The target is the CdiI immunity protein domain-containing protein from Pseudomonas, and its sequence as modelled, numbered from the first residue shown, is MNPPLTELQQFFGGYFNQDWLEDHPTADNVIDSFLTDSDEDTIIIVKTEILELIASYTNEVNLQKNLLEEQYCFYYYPFEWTSGLSWLRHIVSKFDSHLLNARAKAERRT

The starting design is an antibody Fv with a heavy and a light variable chain, each numbered straight through from its own first residue: VH: EVQLVESGGGLVQPGGSLRLSCAASGFTFSSYPIHWVRQAPGKGLEWLGEILSKSGYIDYADSVKGRFTISADTSKNTAYLQMNSLRAEDTAVYYCARLRGLSLPLYLDYWGQGTLVTVSS VL: DIQMTQSPSSLSASVGDRVTITCRASQDILNFLAWYQQKPGKAPKLLIYSANTLQSGVPSRFSGSGSGTDFTLTISSLQPEDFATYYCQQGYNGRLTFGQGTKVEIK

Computed backbone of the complex, before any changes:
């Protein structure tokens, strides 16, 4: 019996799948697609798990192995990012901006 | 057309140092990772490491980590392999090769002709 | 690191023969396998990527198959220019590894 995919695996492997370049021209477009598709609770869960990755890894080789082999990410982030930590912090920053904007928009409607 | 040309090989004594160059042309150098691969006489291919000039990312095989240094000068479209503390078992033809880039799977689509390094007393 | 094991280490064949070379990975690498051809005194040349996709300019007599851990390179009708050493390579992560090579010699 295969274990269910984690939220991280669904984010990295699902959105950065083997065909991601057919759907999106850039990695940031893929992240934006996830943010558009997902409710706030899902985004917070994935953000929390990304922060746990950031806290767990000090070695780039081990983090790269986790992202590419365990999270099934097809995006070869070293091409554009000096480290996995720098890319993960970028993702968190994009999540935070989205969440802040969504809350500000919701407050104006009330 | 894509070209990679290695240079700087030669005869060196054990414990010595040598700097190899990989001159690239026919493509945007910073848009592709450069890998170093060596082949000892009559043996197979051994990956040594990579450099991605766009991000500055560098990685090394365990067998050469701490002795070899990969660098690049994007203004010259050239990658370098600095080899220190050379041993007889480092005798090989050294290749540079280009990686496709953005997405898995990773493969080397263009290779240089190689440069021979001989480490002998 | 992921270990790649090729079989056989060498073989002898005649022009027109069907030749198969196998490659086994020490773990599941999906279809992230490349095949290279190397002639004596020359650099390796990419033949196949993604296990079964021919690189531009590669003759159709070359084909690749497999996924997971077991992969095969096939030359359907061996030609004189195909006598070379063939290498598989995993591209599953950035720490590339190669098989030990299979030398195809004229019989």
């Amino acid at each position: 019996m295969n274990p269910p995919l984690t939220e991280l695996q669904q984010f990295f492997g699902g959105y950065f799948n083997q065909d991601w370049l057919e759907d999106h021209p850039t990695a940031d477009n893929v992240i934006d697609s996830f943010l558009t598709d997902s409710d706030e609770d899902t985004i917070i869960i994935v953000k929390t798990e990304i922060l746990e990755l950031i806290a767990s890894y000090t070695n780039e080789v081990n983090l790269q192995k986790n992202l590419l082999e365990e999270q099934y990410c097809f995006y070869y982030y070293p091409f554009e990012w000096t480290s996995g930590l720098s890319w993960l912090r970028h993702i968190v920053s994009k999540f935070d901006s989205h969440l802040l904007n969504a809350r500000a928009k919701a407050e104006r409607r009330t | 057309e894509v070209q990679l040309v290695e240079s700087g090989g030669g005869l060196v004594q054990p414990g010595g140092s040598l700097r190899l160059s990989c001159a690239a042309s026919g493509f945007t150098f910073s848009s592709y990772p450069i890998h170093w691969v060596r082949q000892a006489p009559g043996k197979g291919l051994e990956w040594l490491g990579e450099i991605l000039s766009k991000s500055g990312y560098i990685d090394y095989a365990d067998s050469v980590k701490g002795r070899f240094t990969i660098s690049a000068d994007t203004s010259k479209n050239t990658a370098y392999l600095q080899m220190n503390s050379l041993r007889a078992e480092d005798t090989a033809v050294y290749y540079c090769a280009r990686l496709r880039g953005l997405s898995l799977p990773l493969y080397l689509d263009y290779w240089g002709q190689g440069t021979l390094v001989t480490v002998s007393s | 690191d992921i270990q790649m094991t090729q079989s056989p280490s060498s073989l002898s064949a005649s022009v027109g023969d069907r030749v198969t070379i196998t490659c086994r990975a020490s773990q599941d690498i999906l279809n992230f396998l490349a095949w290279y051809q190397q002639k004596p005194g020359k650099a390796p040349k990419l033949l196949i990527y993604s296990a079964n996709t021919l690189q531009s300019g590669v003759p159709s007599r070359f084909s690749g198959s497999g996924s997971g851990t077991d992969f095969t390179l096939t030359i359907s009708s061996l030609q004189p220019e195909d006598f070379a050493t063939y290498y598989c390579q995993q591209g599953y992560n950035g720490r590339l590894t190669f098989g030990q090579g299979t030398k195809v010699e004229i019989k």

The structures and the binding outcomes described here are all computed by a model, not measured in a laboratory.

What does the heavy-chain swap P33F, in CDR-H1, do to binding? It is predicted to weaken binding greatly, so the starting design stays as the baseline. There, heavy-chain Pro33 rests against the target's Phe79. With Phe33 in its place, the model no longer settles on a pose it can trust, so no new contacts can be read. The larger aromatic side chain may simply be too big for this position.

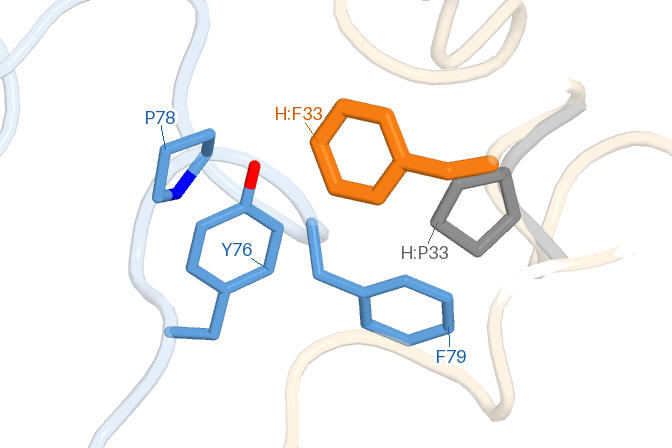
Heavy-chain P33F laid onto the starting design's pose, with the old side chain in gray, the new one in orange and the target's Tyr76, Pro78 and Phe79 in blue. Dashes in these pictures mark polar contacts in a single prediction; the text goes by what most predictions agree on, which may be fewer bonds.

What verdict would you give the light-chain swap Y92L, in CDR-L3, for binding the target? Favourable; predicted binding goes up, and this mutant becomes the baseline. Light-chain Tyr92 packs against the target's Glu69, and its side chain also hydrogen-bonds to that residue's backbone. Leu92 keeps the packing and gives up the hydrogen bond. The likely inference is that a smaller, apolar side chain suits this spot better than one with a polar group to satisfy.

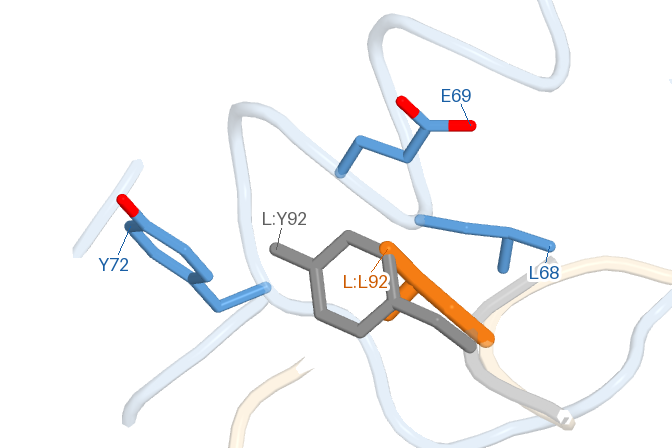
Light-chain Y92L beside the target's Leu68, Glu69 and Tyr72.

Should I prioritize the light-chain swap L30Y, in CDR-L1, when choosing which binders to make? Yes, prioritize it; predicted binding rises, and Tyr30 joins the baseline. Light-chain Leu30 only grazes the target's Phe74, whereas Tyr30 packs against both Tyr72 and Phe74 of the target. Nearby, light-chain Asn31 gains a hydrogen bond to the target's Gln18, and light-chain Phe32 now packs on Gln18 too. In exchange, heavy-chain Ser103 loses its hydrogen bonds to the target's Trp20 and to the backbone of Phe74. A plausible reason for the gain is that an aromatic side chain offers the target's own aromatic residues more surface than leucine does.

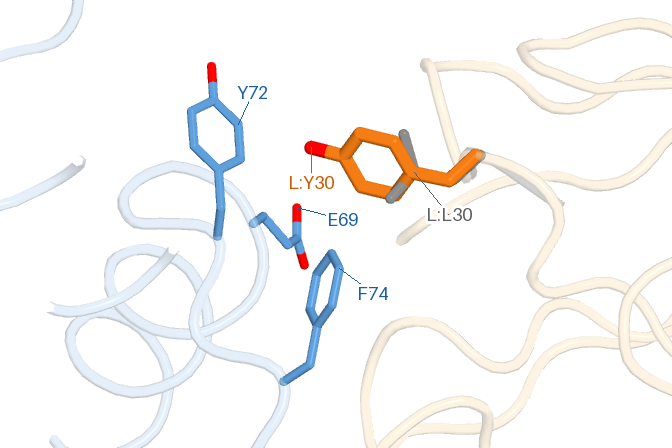
Light-chain L30Y beside the target's Glu69, Tyr72 and Phe74.

I'm sorry to bother you, but could you say whether the light-chain swap F32W, also in CDR-L1, is a favourable change for binding the target? No, unfavourable; the predicted loss is large, and the baseline keeps Phe32. Both the old Phe32 and the new Trp32 pack on the target's Gln18 and Phe74. Elsewhere, heavy-chain Ser103 recovers its hydrogen bonds to the target's Trp20 and the backbone of Phe74, while heavy-chain Leu104 loses its packing on the target's Tyr76 and light-chain Asn31 loses its hydrogen bond to Gln18. These small trades don't explain so large a drop, though tryptophan's extra bulk may be part of it.

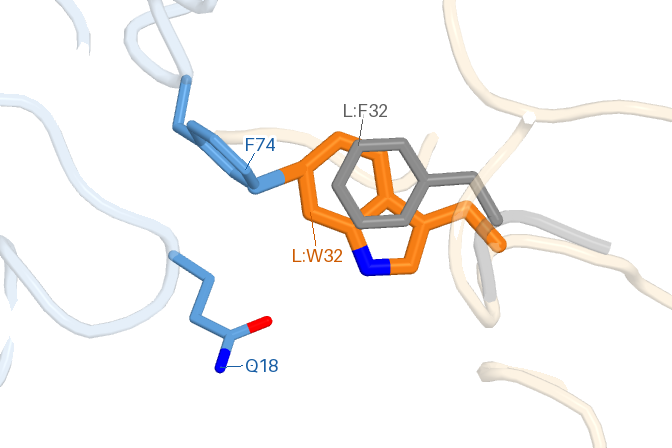
Light-chain F32W beside the target's Gln18 and Phe74.

Is the pair of swaps L52Y, in heavy-chain CDR-H2, and G94A, in light-chain CDR-L3, an upgrade? Yes, a large one by prediction, and both enter the baseline. Heavy-chain Leu52 packs on the target's Tyr76, Pro78 and Phe79; Tyr52 packs on Phe79 and Glu80 instead. The backbone of light-chain Gly94 hydrogen-bonds to the target's Gln64; that of Ala94 bonds to Tyr76, and Ala94 also packs on Tyr76 and Phe79.

The whole pose shifts as well. Heavy-chain Glu50 exchanges its hydrogen bond to the target's Tyr76 for packing on Phe79, heavy-chain Ser55 now hydrogen-bonds to the backbone of Phe79, and heavy-chain Tyr57 packs on Phe79. Heavy-chain Lys54 loses its packing on Phe79 and its salt bridge with the target's Glu80. The gain may come from gathering more of the binder around the hydrophobic Phe79, but nothing here shows which swap contributes more.

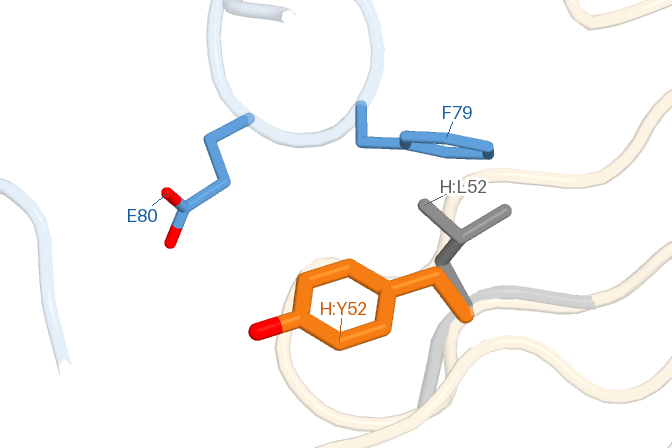
Heavy-chain L52Y, with the old binder laid onto the new pose, beside the target's Phe79 and Glu80.

How would the light-chain swap A94N, in CDR-L3, change the interaction with the target? It likely wouldn't change it; predicted binding stays level, and the baseline keeps Ala94. Asn94 preserves the backbone hydrogen bond to the target's Tyr76 and the packing on Tyr76 and Phe79, and its side chain adds a further hydrogen bond to Tyr76. The extra bond appears to bring little by itself, perhaps because a polar side chain must give up water to form it.

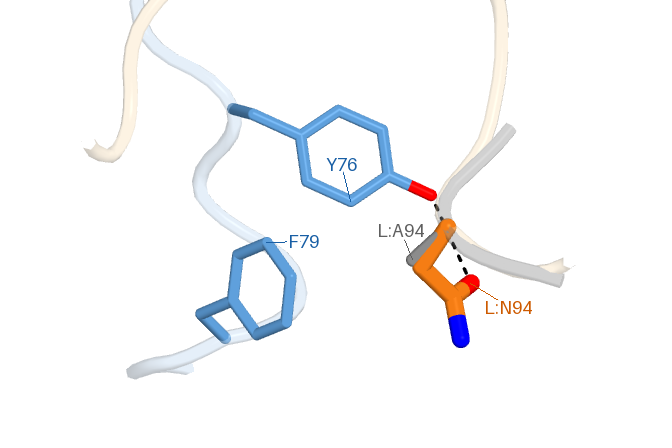
Light-chain A94N beside the target's Tyr76 and Phe79.

What do the heavy-chain swaps S55T, in CDR-H2, and S103G, in CDR-H3, do to binding together? Nothing notable; binding is predicted to hold steady, and the baseline is unchanged. Thr55 keeps the hydrogen bond that Ser55 makes to the backbone of the target's Phe79, and adds packing on Glu80. Ser103 hydrogen-bonds to the target's Trp20 and to the backbone of Phe74, and packs on Trp20 and Leu21; Gly103, with no side chain, only brushes these three residues. Heavy-chain Lys54 regains its salt bridge with the target's Glu80. The gains may offset the losses, but the pair can't show whether either swap matters alone.

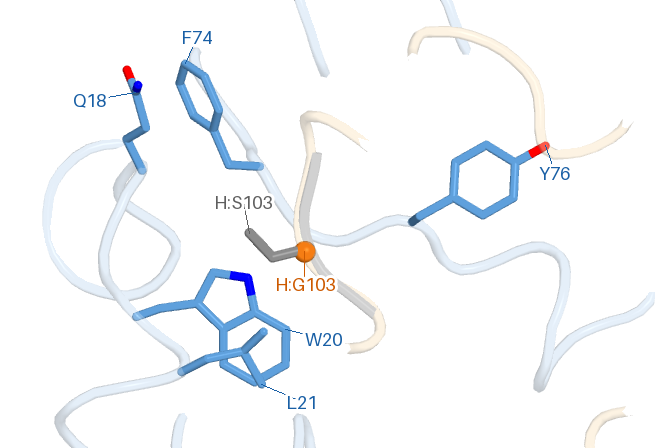
Heavy-chain S103G beside the target's Gln18, Trp20, Leu21, Phe74 and Tyr76.

What verdict would you give the light-chain swap N93D, in CDR-L3, for binding the target? Neutral; predicted binding is flat, and Asn93 stays in the baseline. Asn93 makes only slight contact with the target's Tyr76, and so does Asp93. The swap introduces a negative charge, which probably matters little because the side chain has so little to do with the target.

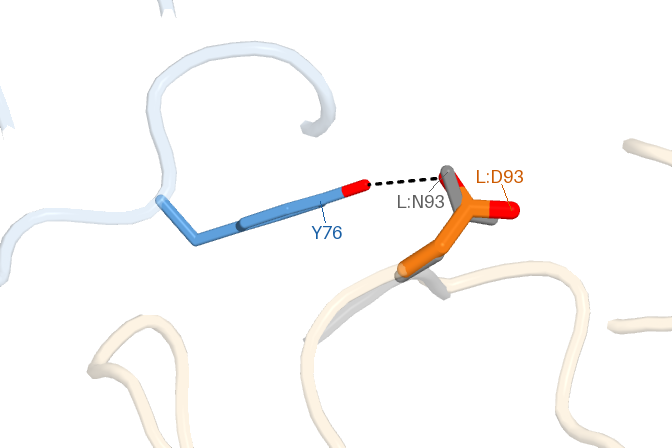
Light-chain N93D beside the target's Tyr76.

Should I prioritize the heavy-chain pair E50G, in CDR-H2, and L106F, in CDR-H3, when choosing which binders to make? No, deprioritize it; predicted binding falls sharply, and the baseline stands. Glu50 packs on the target's Phe79, while Gly50 has no lasting contact with the target. Leu106 packs on the target's Tyr76, and Phe106 reaches both Tyr76 and Phe79. Heavy-chain Arg100 gains a hydrogen bond to the backbone of the target's Gln18, but light-chain Tyr30 loses its packing on Leu68, and light-chain Ala94 loses its backbone hydrogen bond to Tyr76 and its packing on Phe79. Removing the side chain at position 50 may contribute, though the two swaps can't be separated.

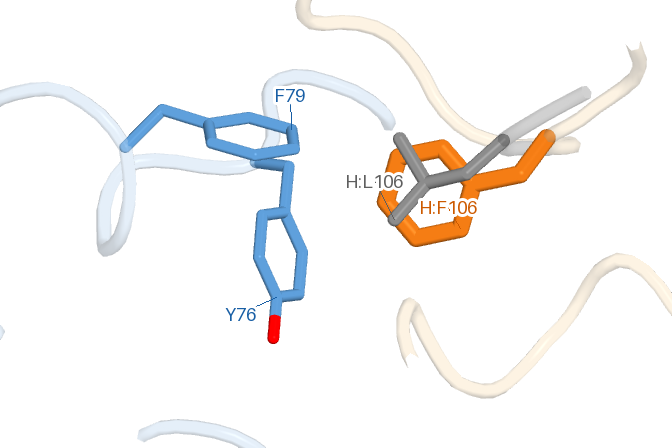
Heavy-chain L106F beside the target's Tyr76 and Phe79.

I'm sorry to bother you, but could you say whether L104Y, in heavy-chain CDR-H3, together with A94N, in light-chain CDR-L3, is a favourable change for binding the target? Yes, favourable; binding is predicted to improve, and the mutant becomes the baseline. Heavy-chain Leu104 packs on the target's Leu68, Phe74 and Tyr76 and shares a backbone-to-backbone hydrogen bond with Phe74. Tyr104 keeps all of that, then adds packing on Tyr75 and a side-chain hydrogen bond to Gln64. Light-chain Asn94 again adds its side-chain bond to the target's Tyr76, while heavy-chain Tyr57 loses its packing on Pro78. Because A94N alone leaves the same earlier baseline flat, the gain probably leans on L104Y, whose side chain is both aromatic and able to hydrogen-bond. The two may still cooperate.

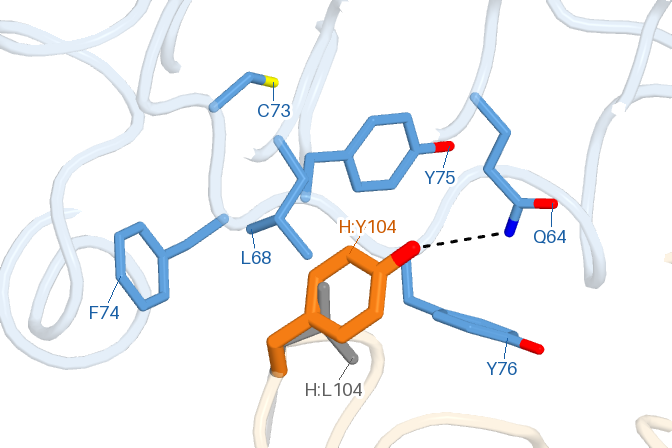
Heavy-chain L104Y beside the target's Gln64, Leu68, Cys73, Phe74, Tyr75 and Tyr76.

Is the heavy-chain swap S103I, in CDR-H3, an upgrade? No, more of a sidegrade; predicted binding is about the same, and the baseline keeps Ser103. Ile103 gives up the hydrogen bonds to the target's Trp20 and the backbone of Phe74. It still packs on Trp20 and Leu21, and adds packing on Asp19 and Phe74. The added hydrophobic contact may roughly pay for the lost polar ones.

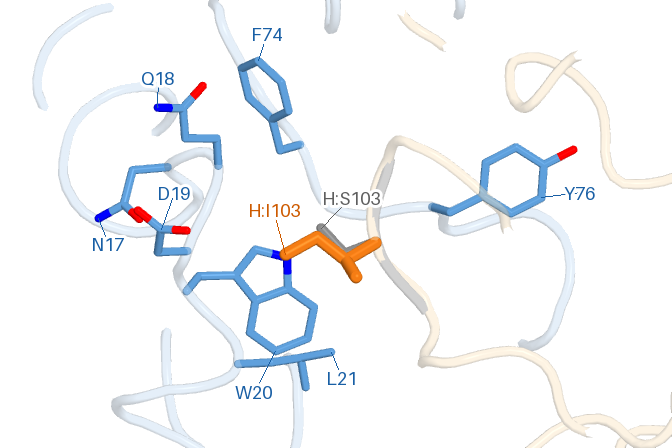
Heavy-chain S103I beside the target's Asn17, Gln18, Asp19, Trp20, Leu21, Phe74 and Tyr76.

How would S103W, in heavy-chain CDR-H3, combined with N93R, in light-chain CDR-L3, change the interaction with the target? It would weaken it, by prediction, so the baseline is kept. Trp103 loses Ser103's hydrogen bonds and its packing on the target's Trp20 and Leu21, and packs instead on Phe16, His24, Val30, Phe74 and Tyr75. Light-chain Arg93, like Asn93, touches the target's Tyr76 only lightly. Heavy-chain Tyr32 gains a hydrogen bond to the target's Asp23, and heavy-chain Arg100 gains two, to the backbones of Trp20 and Glu22. With so many contacts added, the contact list doesn't explain the decline, and the pair leaves open which swap is responsible.

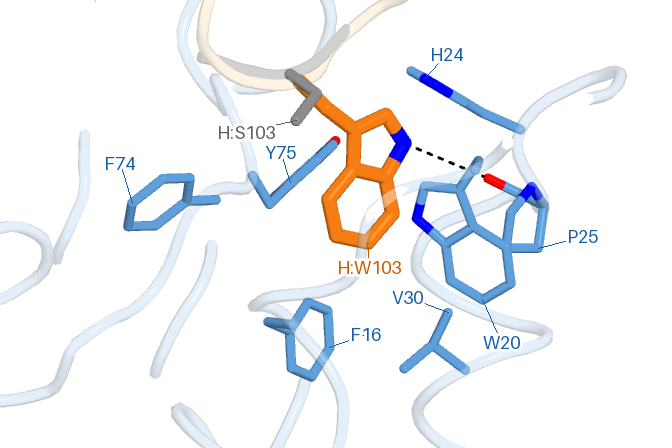
Heavy-chain S103W beside the target's Phe16, Trp20, His24, Pro25, Val30, Phe74 and Tyr75.

What does the heavy-chain swap L102F, in CDR-H3, do to binding? It is predicted to weaken binding, and the baseline keeps Leu102. Before and after, residue 102 packs on the target's Tyr75, Phe79 and Glu80 and shares a backbone-to-backbone hydrogen bond with Tyr76. The contacts therefore give no reason for the loss; a bulkier aromatic side chain may fit less comfortably here, but that is only a guess from size.

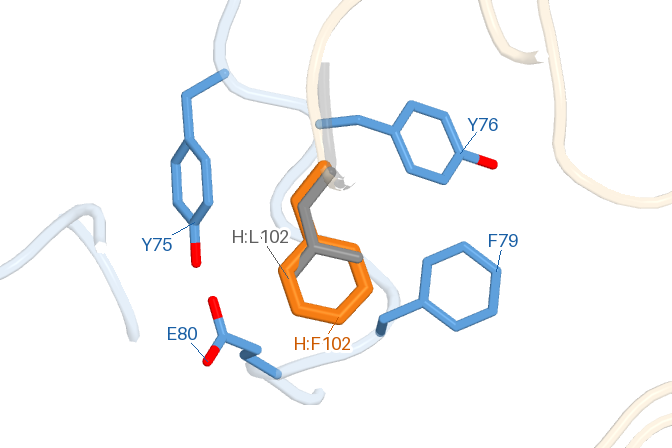
Heavy-chain L102F beside the target's Tyr75, Tyr76, Phe79 and Glu80.

What verdict would you give Y104L, in heavy-chain CDR-H3, together with L92Y, in light-chain CDR-L3, for binding the target? Unfavourable; predicted binding goes down, and the baseline stays put. Leu104 loses Tyr104's hydrogen bond to the target's Gln64 and its packing on Tyr75, but keeps its other contacts. Light-chain Leu92 lightly touches the target's Leu68 and Tyr76, while Tyr92 packs on Leu68. Heavy-chain Tyr57 gains packing on Pro78, and heavy-chain Leu106 on Phe79. Both swaps restore residues from the starting design, and the decline agrees with the earlier gains from replacing them, though it can't be divided between the two.

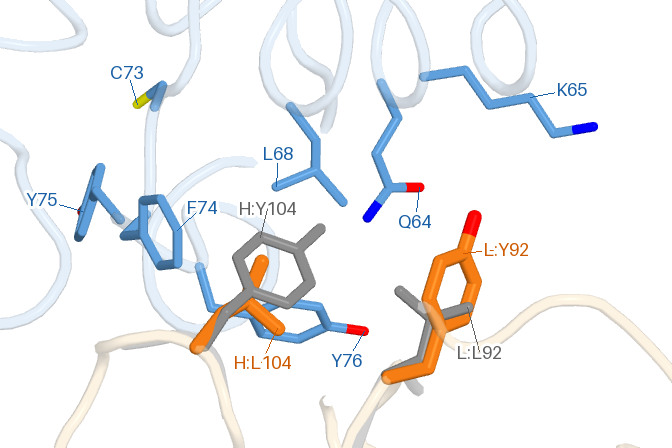
Heavy-chain Y104L and light-chain L92Y beside the target's Gln64, Lys65, Leu68, Cys73, Phe74, Tyr75 and Tyr76.

Should I prioritize the heavy-chain pair E50D and Y57F, both in CDR-H2, when choosing which binders to make? No particular reason; predicted binding is unchanged, and so is the baseline. Glu50 packs on the target's Phe79, while the shorter Asp50 only skims it. Tyr57 also packs on Phe79, and Phe57 does the same while adding Pro78. Losing the tyrosine hydroxyl probably costs little, since it makes no hydrogen bond to the target in this baseline.

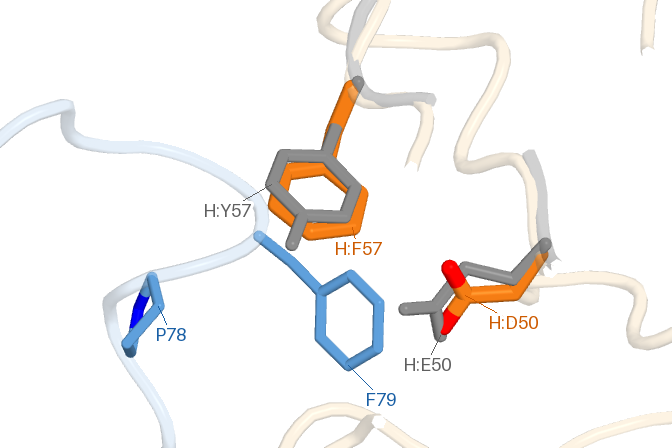
Heavy-chain Y57F and E50D beside the target's Pro78 and Phe79.

I'm sorry to bother you, but could you say whether Y104M, in heavy-chain CDR-H3, with L92Q, in light-chain CDR-L3, is a favourable change for binding the target? No, unfavourable, and by a wide margin in the prediction; the baseline is retained. Met104 keeps the backbone-to-backbone hydrogen bond with the target's Phe74 and the packing on Phe74 and Tyr76, but loses the hydrogen bond to Gln64 and the packing on Leu68 and Tyr75. Light-chain Gln92 makes only slight contact with the target's Glu69 and Tyr76. Heavy-chain Tyr57 gains packing on Pro78, and heavy-chain Leu106 on Phe79. Methionine has neither the ring nor the hydroxyl of tyrosine, which may account for part of the loss, but the swap at 92 may share in it.

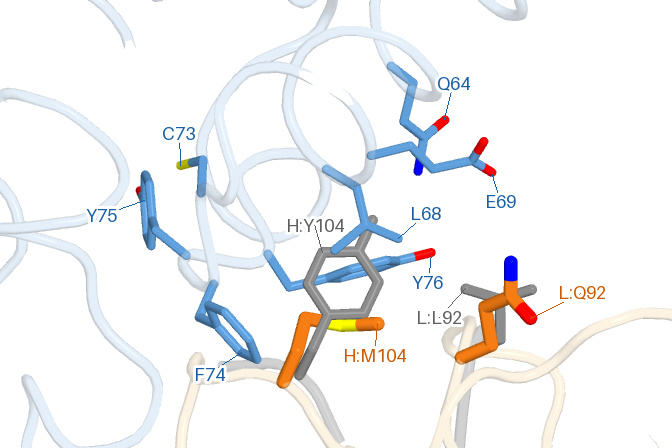
Heavy-chain Y104M and light-chain L92Q beside the target's Gln64, Leu68, Glu69, Cys73, Phe74, Tyr75 and Tyr76.

The overall best is the mutant that brings in heavy-chain Tyr104 and light-chain Asn94, on top of heavy-chain Tyr52 and light-chain Tyr30 and Leu92; it is predicted to bind far better than the starting design, and its sequence is VH: EVQLVESGGGLVQPGGSLRLSCAASGFTFSSYPIHWVRQAPGKGLEWLGEIYSKSGYIDYADSVKGRFTISADTSKNTAYLQMNSLRAEDTAVYYCARLRGLSYPLYLDYWGQGTLVTVSS VL: DIQMTQSPSSLSASVGDRVTITCRASQDIYNFLAWYQQKPGKAPKLLIYSANTLQSGVPSRFSGSGSGTDFTLTISSLQPEDFATYYCQQGLNNRLTFGQGTKVEIK

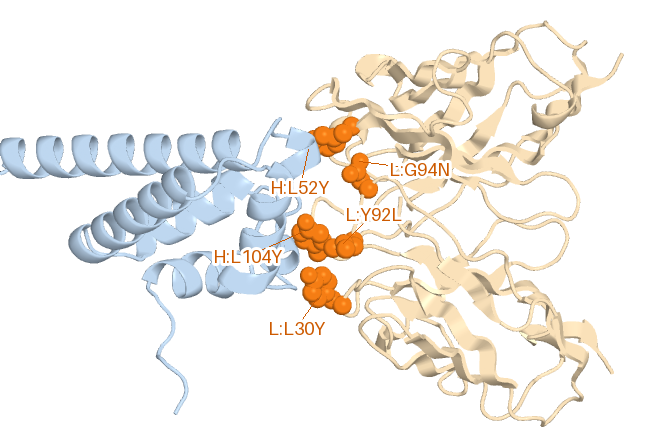
The whole final complex, with the target in pale blue, the binder in pale orange and the side chains that differ from the start as orange spheres.

What does this target want from a binder? The predictions favor side chains that cover an aromatic patch, centred on the target's Phe74, Tyr75, Tyr76 and Phe79, and that also meet the polar groups around it. On the heavy chain, tyrosine at 104 looks most useful, packing on the patch and hydrogen-bonding to Gln64; leucine and methionine fare worse there, though always alongside another swap. Tyrosine at 52 belongs to the largest gain, shared with a swap at light-chain 94. Proline at 33 and leucine at 102 are best left alone, since phenylalanine is predicted to hurt at either.

On the light chain, the predictions favor tyrosine at 30, phenylalanine rather than tryptophan at 32, and leucine at 92. Asparagine at 94 is acceptable, but no better than alanine when tested alone.

Other positions are more forgiving. Heavy-chain 103 tolerates isoleucine, and glycine in a pair, but tryptophan appears only in a weaker pair. Heavy-chain 50 and 57 accept aspartate and phenylalanine together, whereas glycine at 50 appears in a pair that fails badly. Light-chain 93 tolerates aspartate. Above all, avoid judging a swap by its contact count: larger aromatics at 32, 102 and 103 keep or add contacts, yet every mutant carrying one is predicted to bind less well.